# Nanobody variants against methionine–tRNA ligase

The target is methionine–tRNA ligase.

Target sequence: MDYITIDEFSKVKLVVGKVIDVQDHPNADRLYILKVDLGNEVRQIVSGIKQWYKKEELLNKKIIIVYNLQPKNFRGVESQGMLLAAEDGNGNLSLLTVDRDIKEGSFVH

Starting nanobody: QLQLVESGGGLVQAGGSMRLSCAASRNIVTYATGWHRQAPGKQRELVAKIQLSGTDYADSVKGRFTISRDNTKNTVYLQMNSLKVEDTAVYYCAAEHAVMLIEYWGQGTQVTVSS

This is the structural model for those sequences.
């Protein structure tokens, strides 16, 4: 097992966001374009979770995002972070969320 | 760090059949996985794609090629039937993670269809 230090982990900034819009990606059939509210700003996130989540399930959902990930272009659309999900190796995928109500932009540790 | 290794290529007569395999170094059941090909002097093109929601094929191979997977072996297959000279190309396996959106590519395997 390769361990990391607490200082290494602390370099990754995780925050709570709320999904406020979901659009199909124009150039990729498996991708969504999400608008994610962080309280003081809105982020655009591209994610390939369409096979597991309908748009209606995502709207107003609180999710956990990697805040300090370098922006990247996916098939012509910029992504400004990445959501977190769990996979069980059997084709199931589940988004990480918060257990109790907490405001958008809250830090995750 | 996902490794993809293609095998099964070679020389085949027109009208013949061939099966390509793509062995992954880890479980890829949630990845979008596919086969691409590149003929000499041409751009790489998608041939077939498999993901949990189903399969998709280029028009030029519909009815002749079938993509499938065996999750217990972390392997994706391309069954190629009724091969034509135009199918001659290097065939590449590719896989894209659903969340990280990182694309991984194999080194390719040559398929040559002789008349």
């Amino acid at each position: 097992m390769d361990y990391i230090t607490i200082d290494e982990f602390s370099k990754v900034k995780l925050v709570v966001g709320k999904v406020i819009d979901v659009q199909d990606h124009p150039n990729a059939d498996r991708l969504y374009i999400l608008k994610v509210d962080l309280g003081n700003e809105v982020r655009q996130i591209v994610s390939g979770i369409k096979q597991w989540y309908k748009k209606e399930e995502l709207l107003n959902k609180k999710i956990i995002i990697v805040y300090n990930l370098q922006p990247k272009n996916f098939r012509g659309v910029e992504s400004q972070g990445m959501l977190l999900a769990a996979e069980d190796g059997n084709g199931n995928l589940s988004l990480l969320t918060v257990d109790r109500d907490i405001k958008e932009g809250s830090f995750v540790h | 760090q996902l490794q993809l290794v293609e095998s099964g290529g070679g020389l085949v007569q027109a009208g013949g059949s061939m099966r390509l395999s793509c062995a992954a170094s880890r479980n890829i059941v949630t990845y979008a996985t596919g086969w691409h090909r590149q003929a000499p002097g041409k751009q790489r093109e998608l041939v077939a794609k498999i993901q949990l929601s189903g399969t998709d094929y280029a028009d030029s191979v519909k009815g002749r090629f079938t993509i499938s997977r065996d999750n217990t072996k972390n392997t994706v297959y391309l069954q190629m039937n009724s091969l034509k000279v135009e199918d001659t190309a290097v065939y590449y396996c590719a896989a894209e993670h659903a969340v990280m959106l990182i694309e991984y590519w194999g080194q390719g395997t040559q398929v040559t269809v002789s008349s």

Every verdict on binding here comes from assessing a predicted interface, so structures and outcomes alike are computed, not measured.

## Step 1: A98→E

The A98→E variant shows lower predicted binding than the starting design, our first reference. In CDR3, alanine rests against target W52 and shares a backbone hydrogen bond with target G48. Glutamate keeps both, adding a salt bridge to target R30 and a hydrogen bond to target Q51, while binder V99 loses target M82. Burying a charge beside tryptophan may cost more than the new bonds repay.

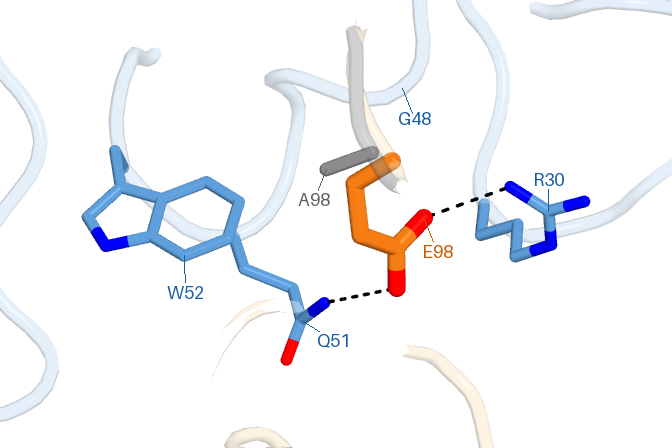
A98→E, with the old side chain in gray, the new one in orange, and target R30, G48, Q51 and W52 in blue. The close-ups each come from a single predicted structure, whose polar contacts are dashed; the description keeps to bonds found in a majority of the models.

## Step 2: L52→T

Set against the reference, L52→T is predicted to be a weaker binder. This CDR2 leucine lies against target W52 and G91. Threonine still hydrogen-bonds to target Q51 but gives up that packing, and binder S53 loses its hold on the same glutamine. The larger nonpolar side chain seems the better fit, and it stays.

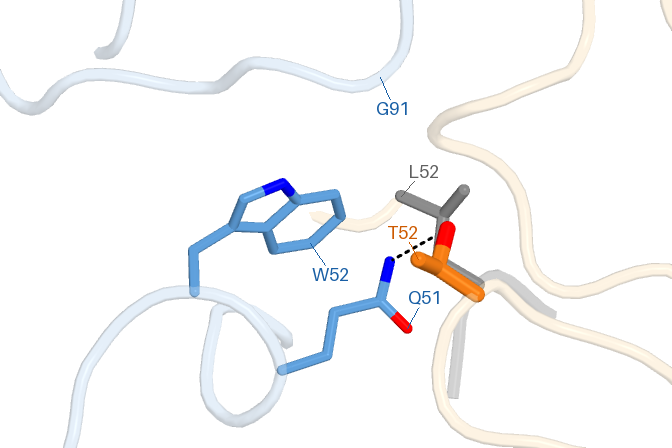
L52→T with target Q51, W52 and G91.

## Step 3: H97→S

Predicted binding after H97→S remains comparable. The CDR3 histidine's hydrogen bond to target E87 gives way to a backbone hydrogen bond to target R30, possibly an even trade. The reference keeps histidine.

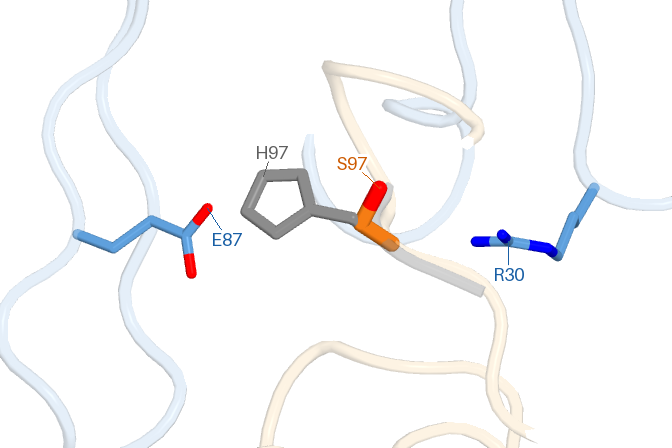
H97→S with target R30 and E87.

## Step 4: G54→D

Here the binder carries G54→D, which outperforms the reference in predicted binding. Glycine has no steady target contact, whereas aspartate reaches from CDR2 to form a salt bridge with target R30 and a hydrogen bond with target Q51. These apparently outweigh the backbone bonds to that glutamine lost by binder L52 and S53. The change carries forward.

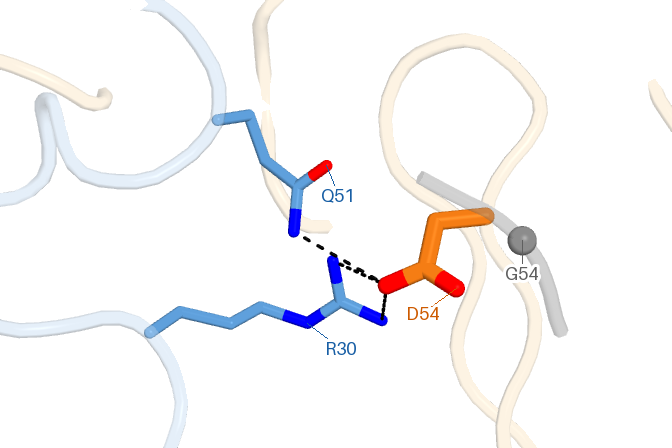
G54→D with target R30 and Q51.

## Step 5: Q51→Y

With Q51→Y in the binder's CDR2, predicted binding weakens sharply. Both side chains sit against target R30, Q51 and W52, but tyrosine hydrogen-bonds to the target's G48 backbone instead of R30. Binder T30 and L52 also lose contact with target G91, suggesting that the ring displaces its neighbours. Glutamine stays.

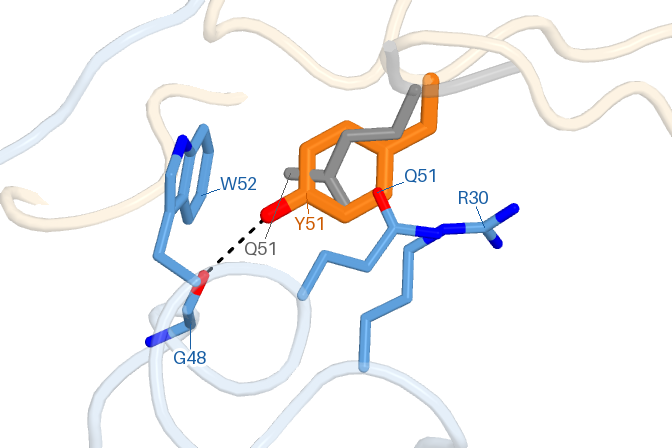
Binder Q51→Y with target R30, G48, Q51 and W52.

## Step 6: K49→R, Q51→F and E103→Q

The variant with K49→R, Q51→F and E103→Q shows reduced predicted binding and is dropped. In CDR2, position 49 loses its salt bridge to target D29, and phenylalanine cannot reproduce glutamine's hydrogen bond to target R30. In CDR3, neutralizing E103 removes a salt bridge to target R75. Any of these losses could contribute.

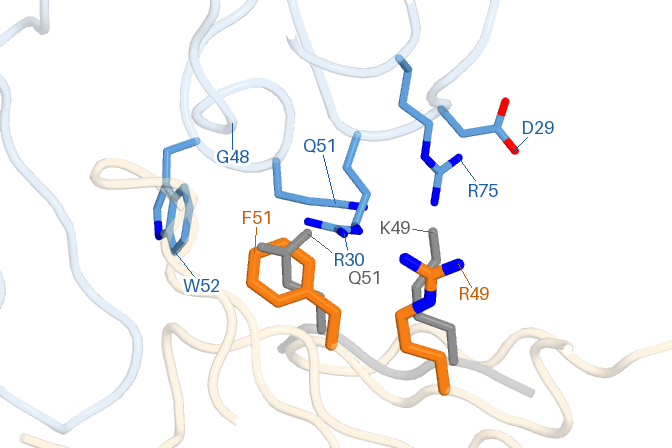
Binder Q51→F and K49→R with target D29, R30, Q51, W52 and R75.

## Step 7: A98→P

Compared with the reference, A98→P is a stronger predicted binder. Proline preserves the backbone bond to target G48 and the contact with target W52, and also nestles against G48. Its compact ring may fill the space while stiffening CDR3 in a suitable shape. This becomes the reference.

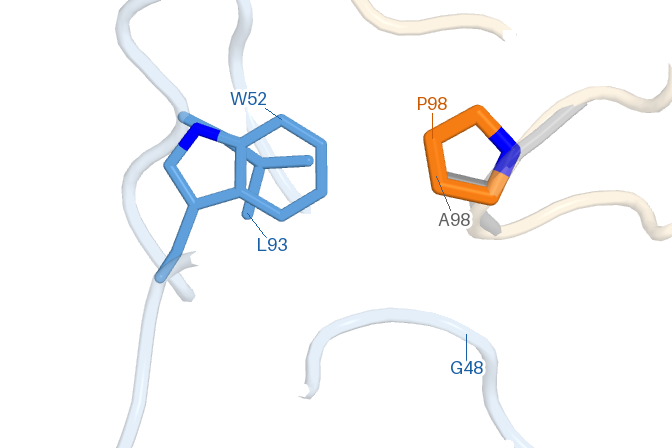
A98→P with target G48, W52 and L93.

## Step 8: P98→Y

Modelled binding after P98→Y deteriorates greatly. Tyrosine retains the target G48 backbone bond and W52 contact, reaches target L93 and hydrogen-bonds to target E87. Those contacts don't explain the drop, though excess bulk or lost rigidity might. Proline stays.

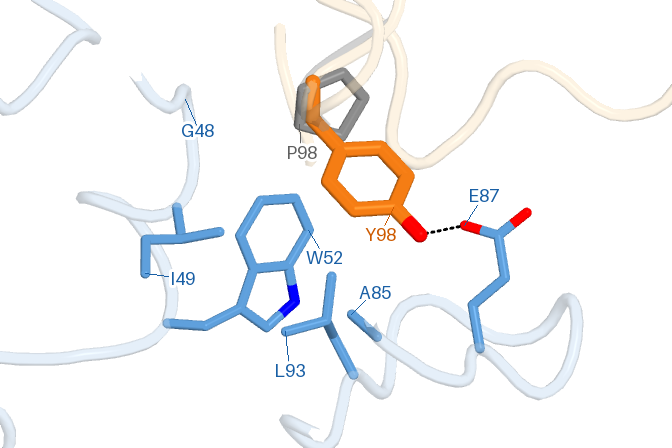
P98→Y with target G48, W52, E87 and L93.

## Step 9: E96→D, P98→G and L101→I

This binder carries E96→D, P98→G and L101→I, and is predicted to fall far short of the reference. The original CDR3 residues supply a salt bridge to target R75, contacts with target G48 and W52, and packing against target L31, V46 and F74, respectively. The variant cannot be placed reliably on the target, so its contacts are unknown and no single change can be blamed. None is kept.

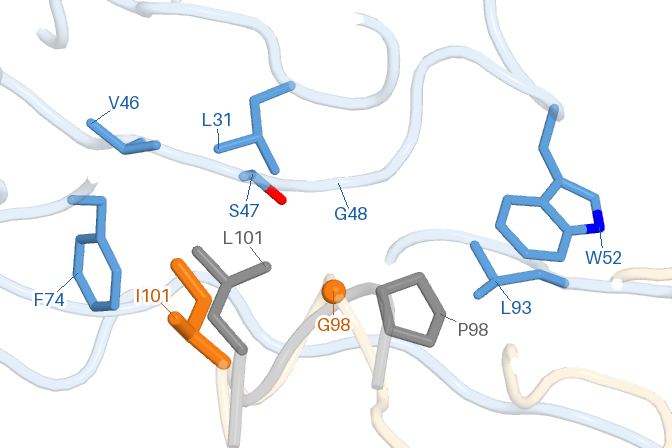
L101→I and P98→G with target L31, V46, G48, W52 and F74.

## Step 10: H97→K

With H97→K, predicted binding weakens severely. The hydrogen bond to target E87 disappears, and lysine finds no steady partner. Serine loses that bond at little cost, so the trouble may be a long, charged side chain that brings no replacement. Histidine stays.

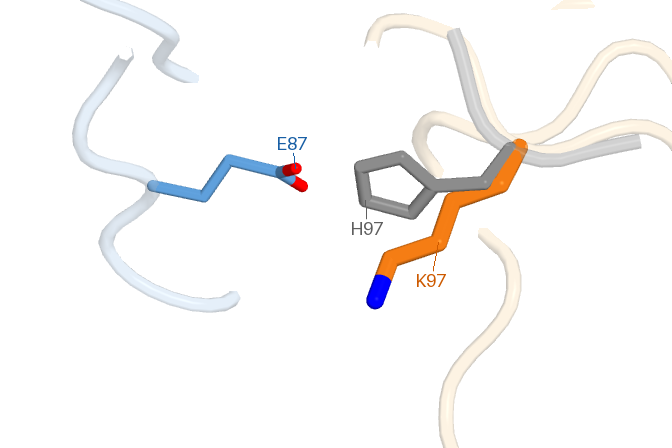
H97→K with target E87.

## Step 11: A32→L, T33→V and K49→R

The variant with A32→L, T33→V and K49→R shows improved predicted binding. In CDR1, leucine leans on target R30, which alanine only grazes, while position 33 has no steady target contact either way. R49 keeps lysine's salt bridge to target D29 and remains near the like-charged R30. Leucine's added packing is a plausible contributor, but the changes aren't tested separately. All three enter the reference.

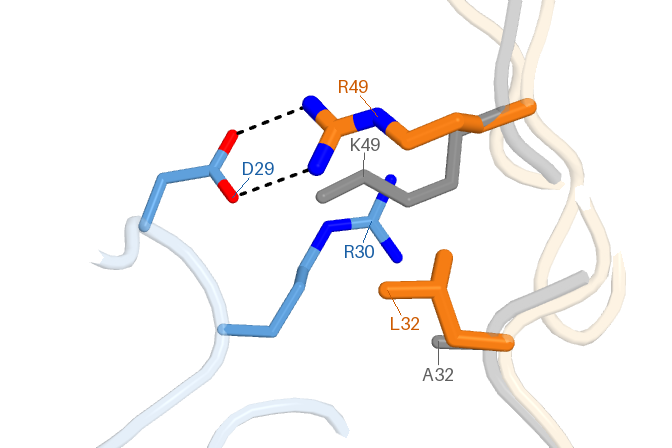
K49→R and A32→L with target D29 and R30.

## Step 12: V29→Q

Set against the reference, V29→Q is predicted to be a roughly equivalent binder. Both CDR1 side chains touch the target loop at N90 and G91. Glutamine adds a hydrogen bond to the N90 backbone, which may merely replace one with water. Valine stays.

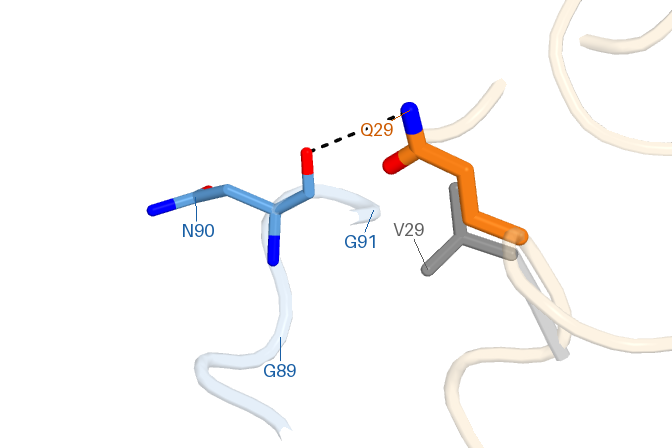
V29→Q with target G89, N90 and G91.

## Step 13: N27→D, V99→L and L101→D

After N27→D, V99→L and L101→D, computed binding deteriorates sharply. CDR1 position 27 loses its hydrogen bond to the target G89 backbone, and CDR3 position 99 trades target M82 and L83 for A85. Binder D101 still touches target F74 and gains a salt bridge to target K72, but leaves target L31 and V46. Charge probably suits that hydrophobic patch poorly, though the other changes may share the blame. All are dropped.

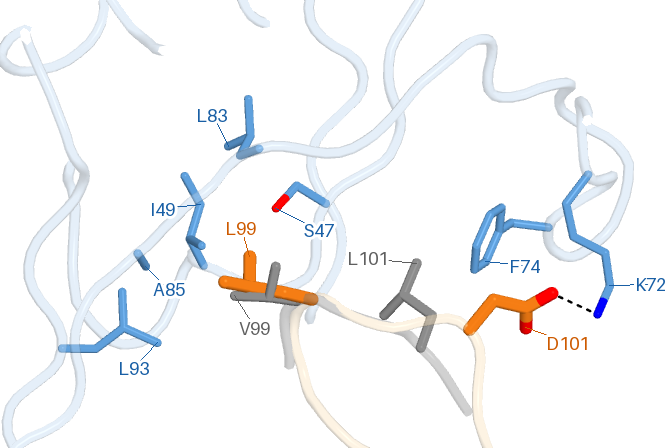
V99→L and L101→D with target K72, F74, L83 and A85.

## Step 14: M100→I

Here the binder carries M100→I, which about matches the reference in predicted binding. The CDR3 methionine rests on target M82, while isoleucine only brushes target M82 and F74. Close packing here seems to matter little, and the reference is unchanged.

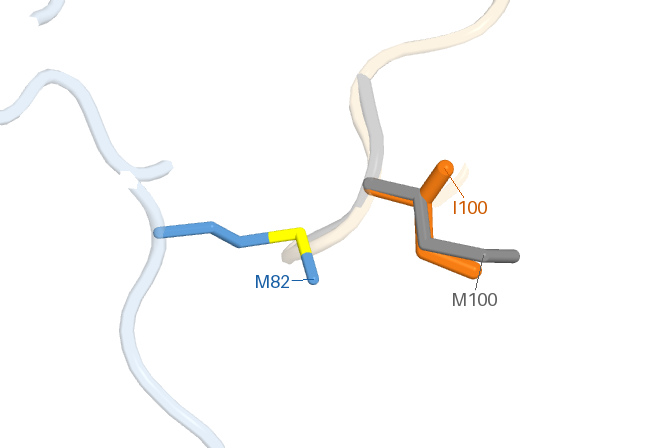
M100→I with target M82.

## Step 15: L101→M

With L101→M, predicted binding holds steady. Methionine keeps target V46 and F74 and exchanges target L31 for S47. A flexible hydrophobic side chain of similar size apparently covers this patch about as well. Leucine stays.

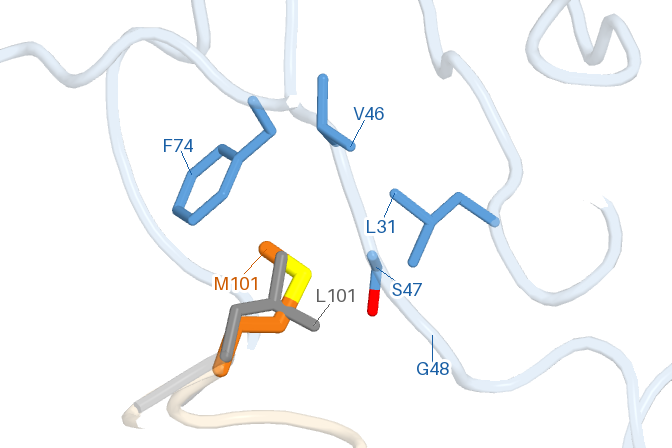
L101→M with target L31, V46, S47 and F74.

## Step 16: P98→E

The P98→E variant shows reduced predicted binding and is not kept. Glutamate preserves the backbone bond to target G48 but loses target W52, and binder V29 slips off target N90. Glutamate also fares worse in step 1, where it does touch W52, so its charge may be the common problem.

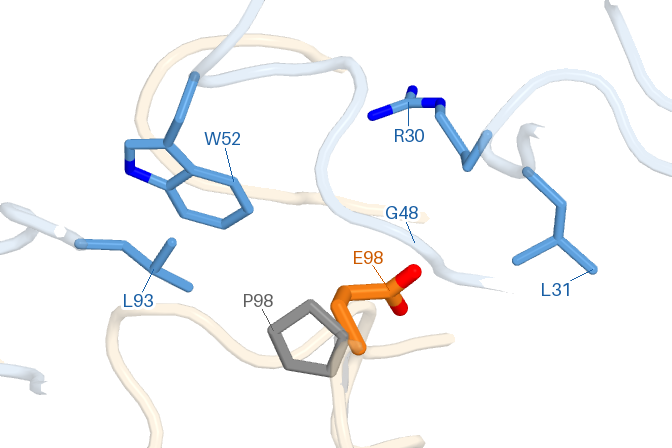
P98→E with target R30, G48 and W52.

## The best design and what the predictions favor

The best design comes from step 11. It combines A32→L, T33→V, K49→R, G54→D and A98→P, has a confidently modelled interface, and ranks far above the start in predicted binding.

Final sequence: QLQLVESGGGLVQAGGSMRLSCAASRNIVTYLVGWHRQAPGKQRELVARIQLSDTDYADSVKGRFTISRDNTKNTVYLQMNSLKVEDTAVYYCAAEHPVMLIEYWGQGTQVTVSS

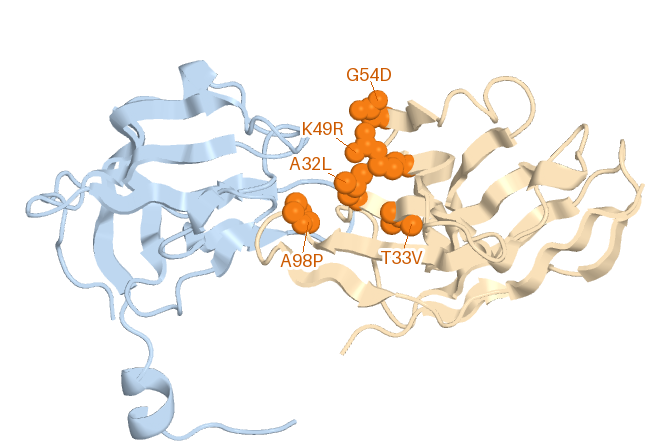
The whole final complex, with the target pale blue, the binder pale orange, and side chains that differ from the start as orange spheres.

Around target D29, R30 and Q51, the predictions favor a polar CDR2, with aspartate at binder position 54, glutamine at 51 and a positive side chain at 49. Binder D56 also pairs with target R30, binder L32 lies against it, and binder E96 pairs with target R75.

Around target W52, they favor leucine at binder position 52 and a compact proline at 98, with binder T30 also in contact. Binder V99 covers target M82 and L83, while leucine or methionine at 101 suits target V46 and F74. Binder positions 29 and 100 tolerate the changes tried, and 97 accepts serine.

The predictions argue against aromatic rings at binder position 51, threonine at 52, lysine at 97, glutamate or tyrosine at 98, and probably a negative charge at 101.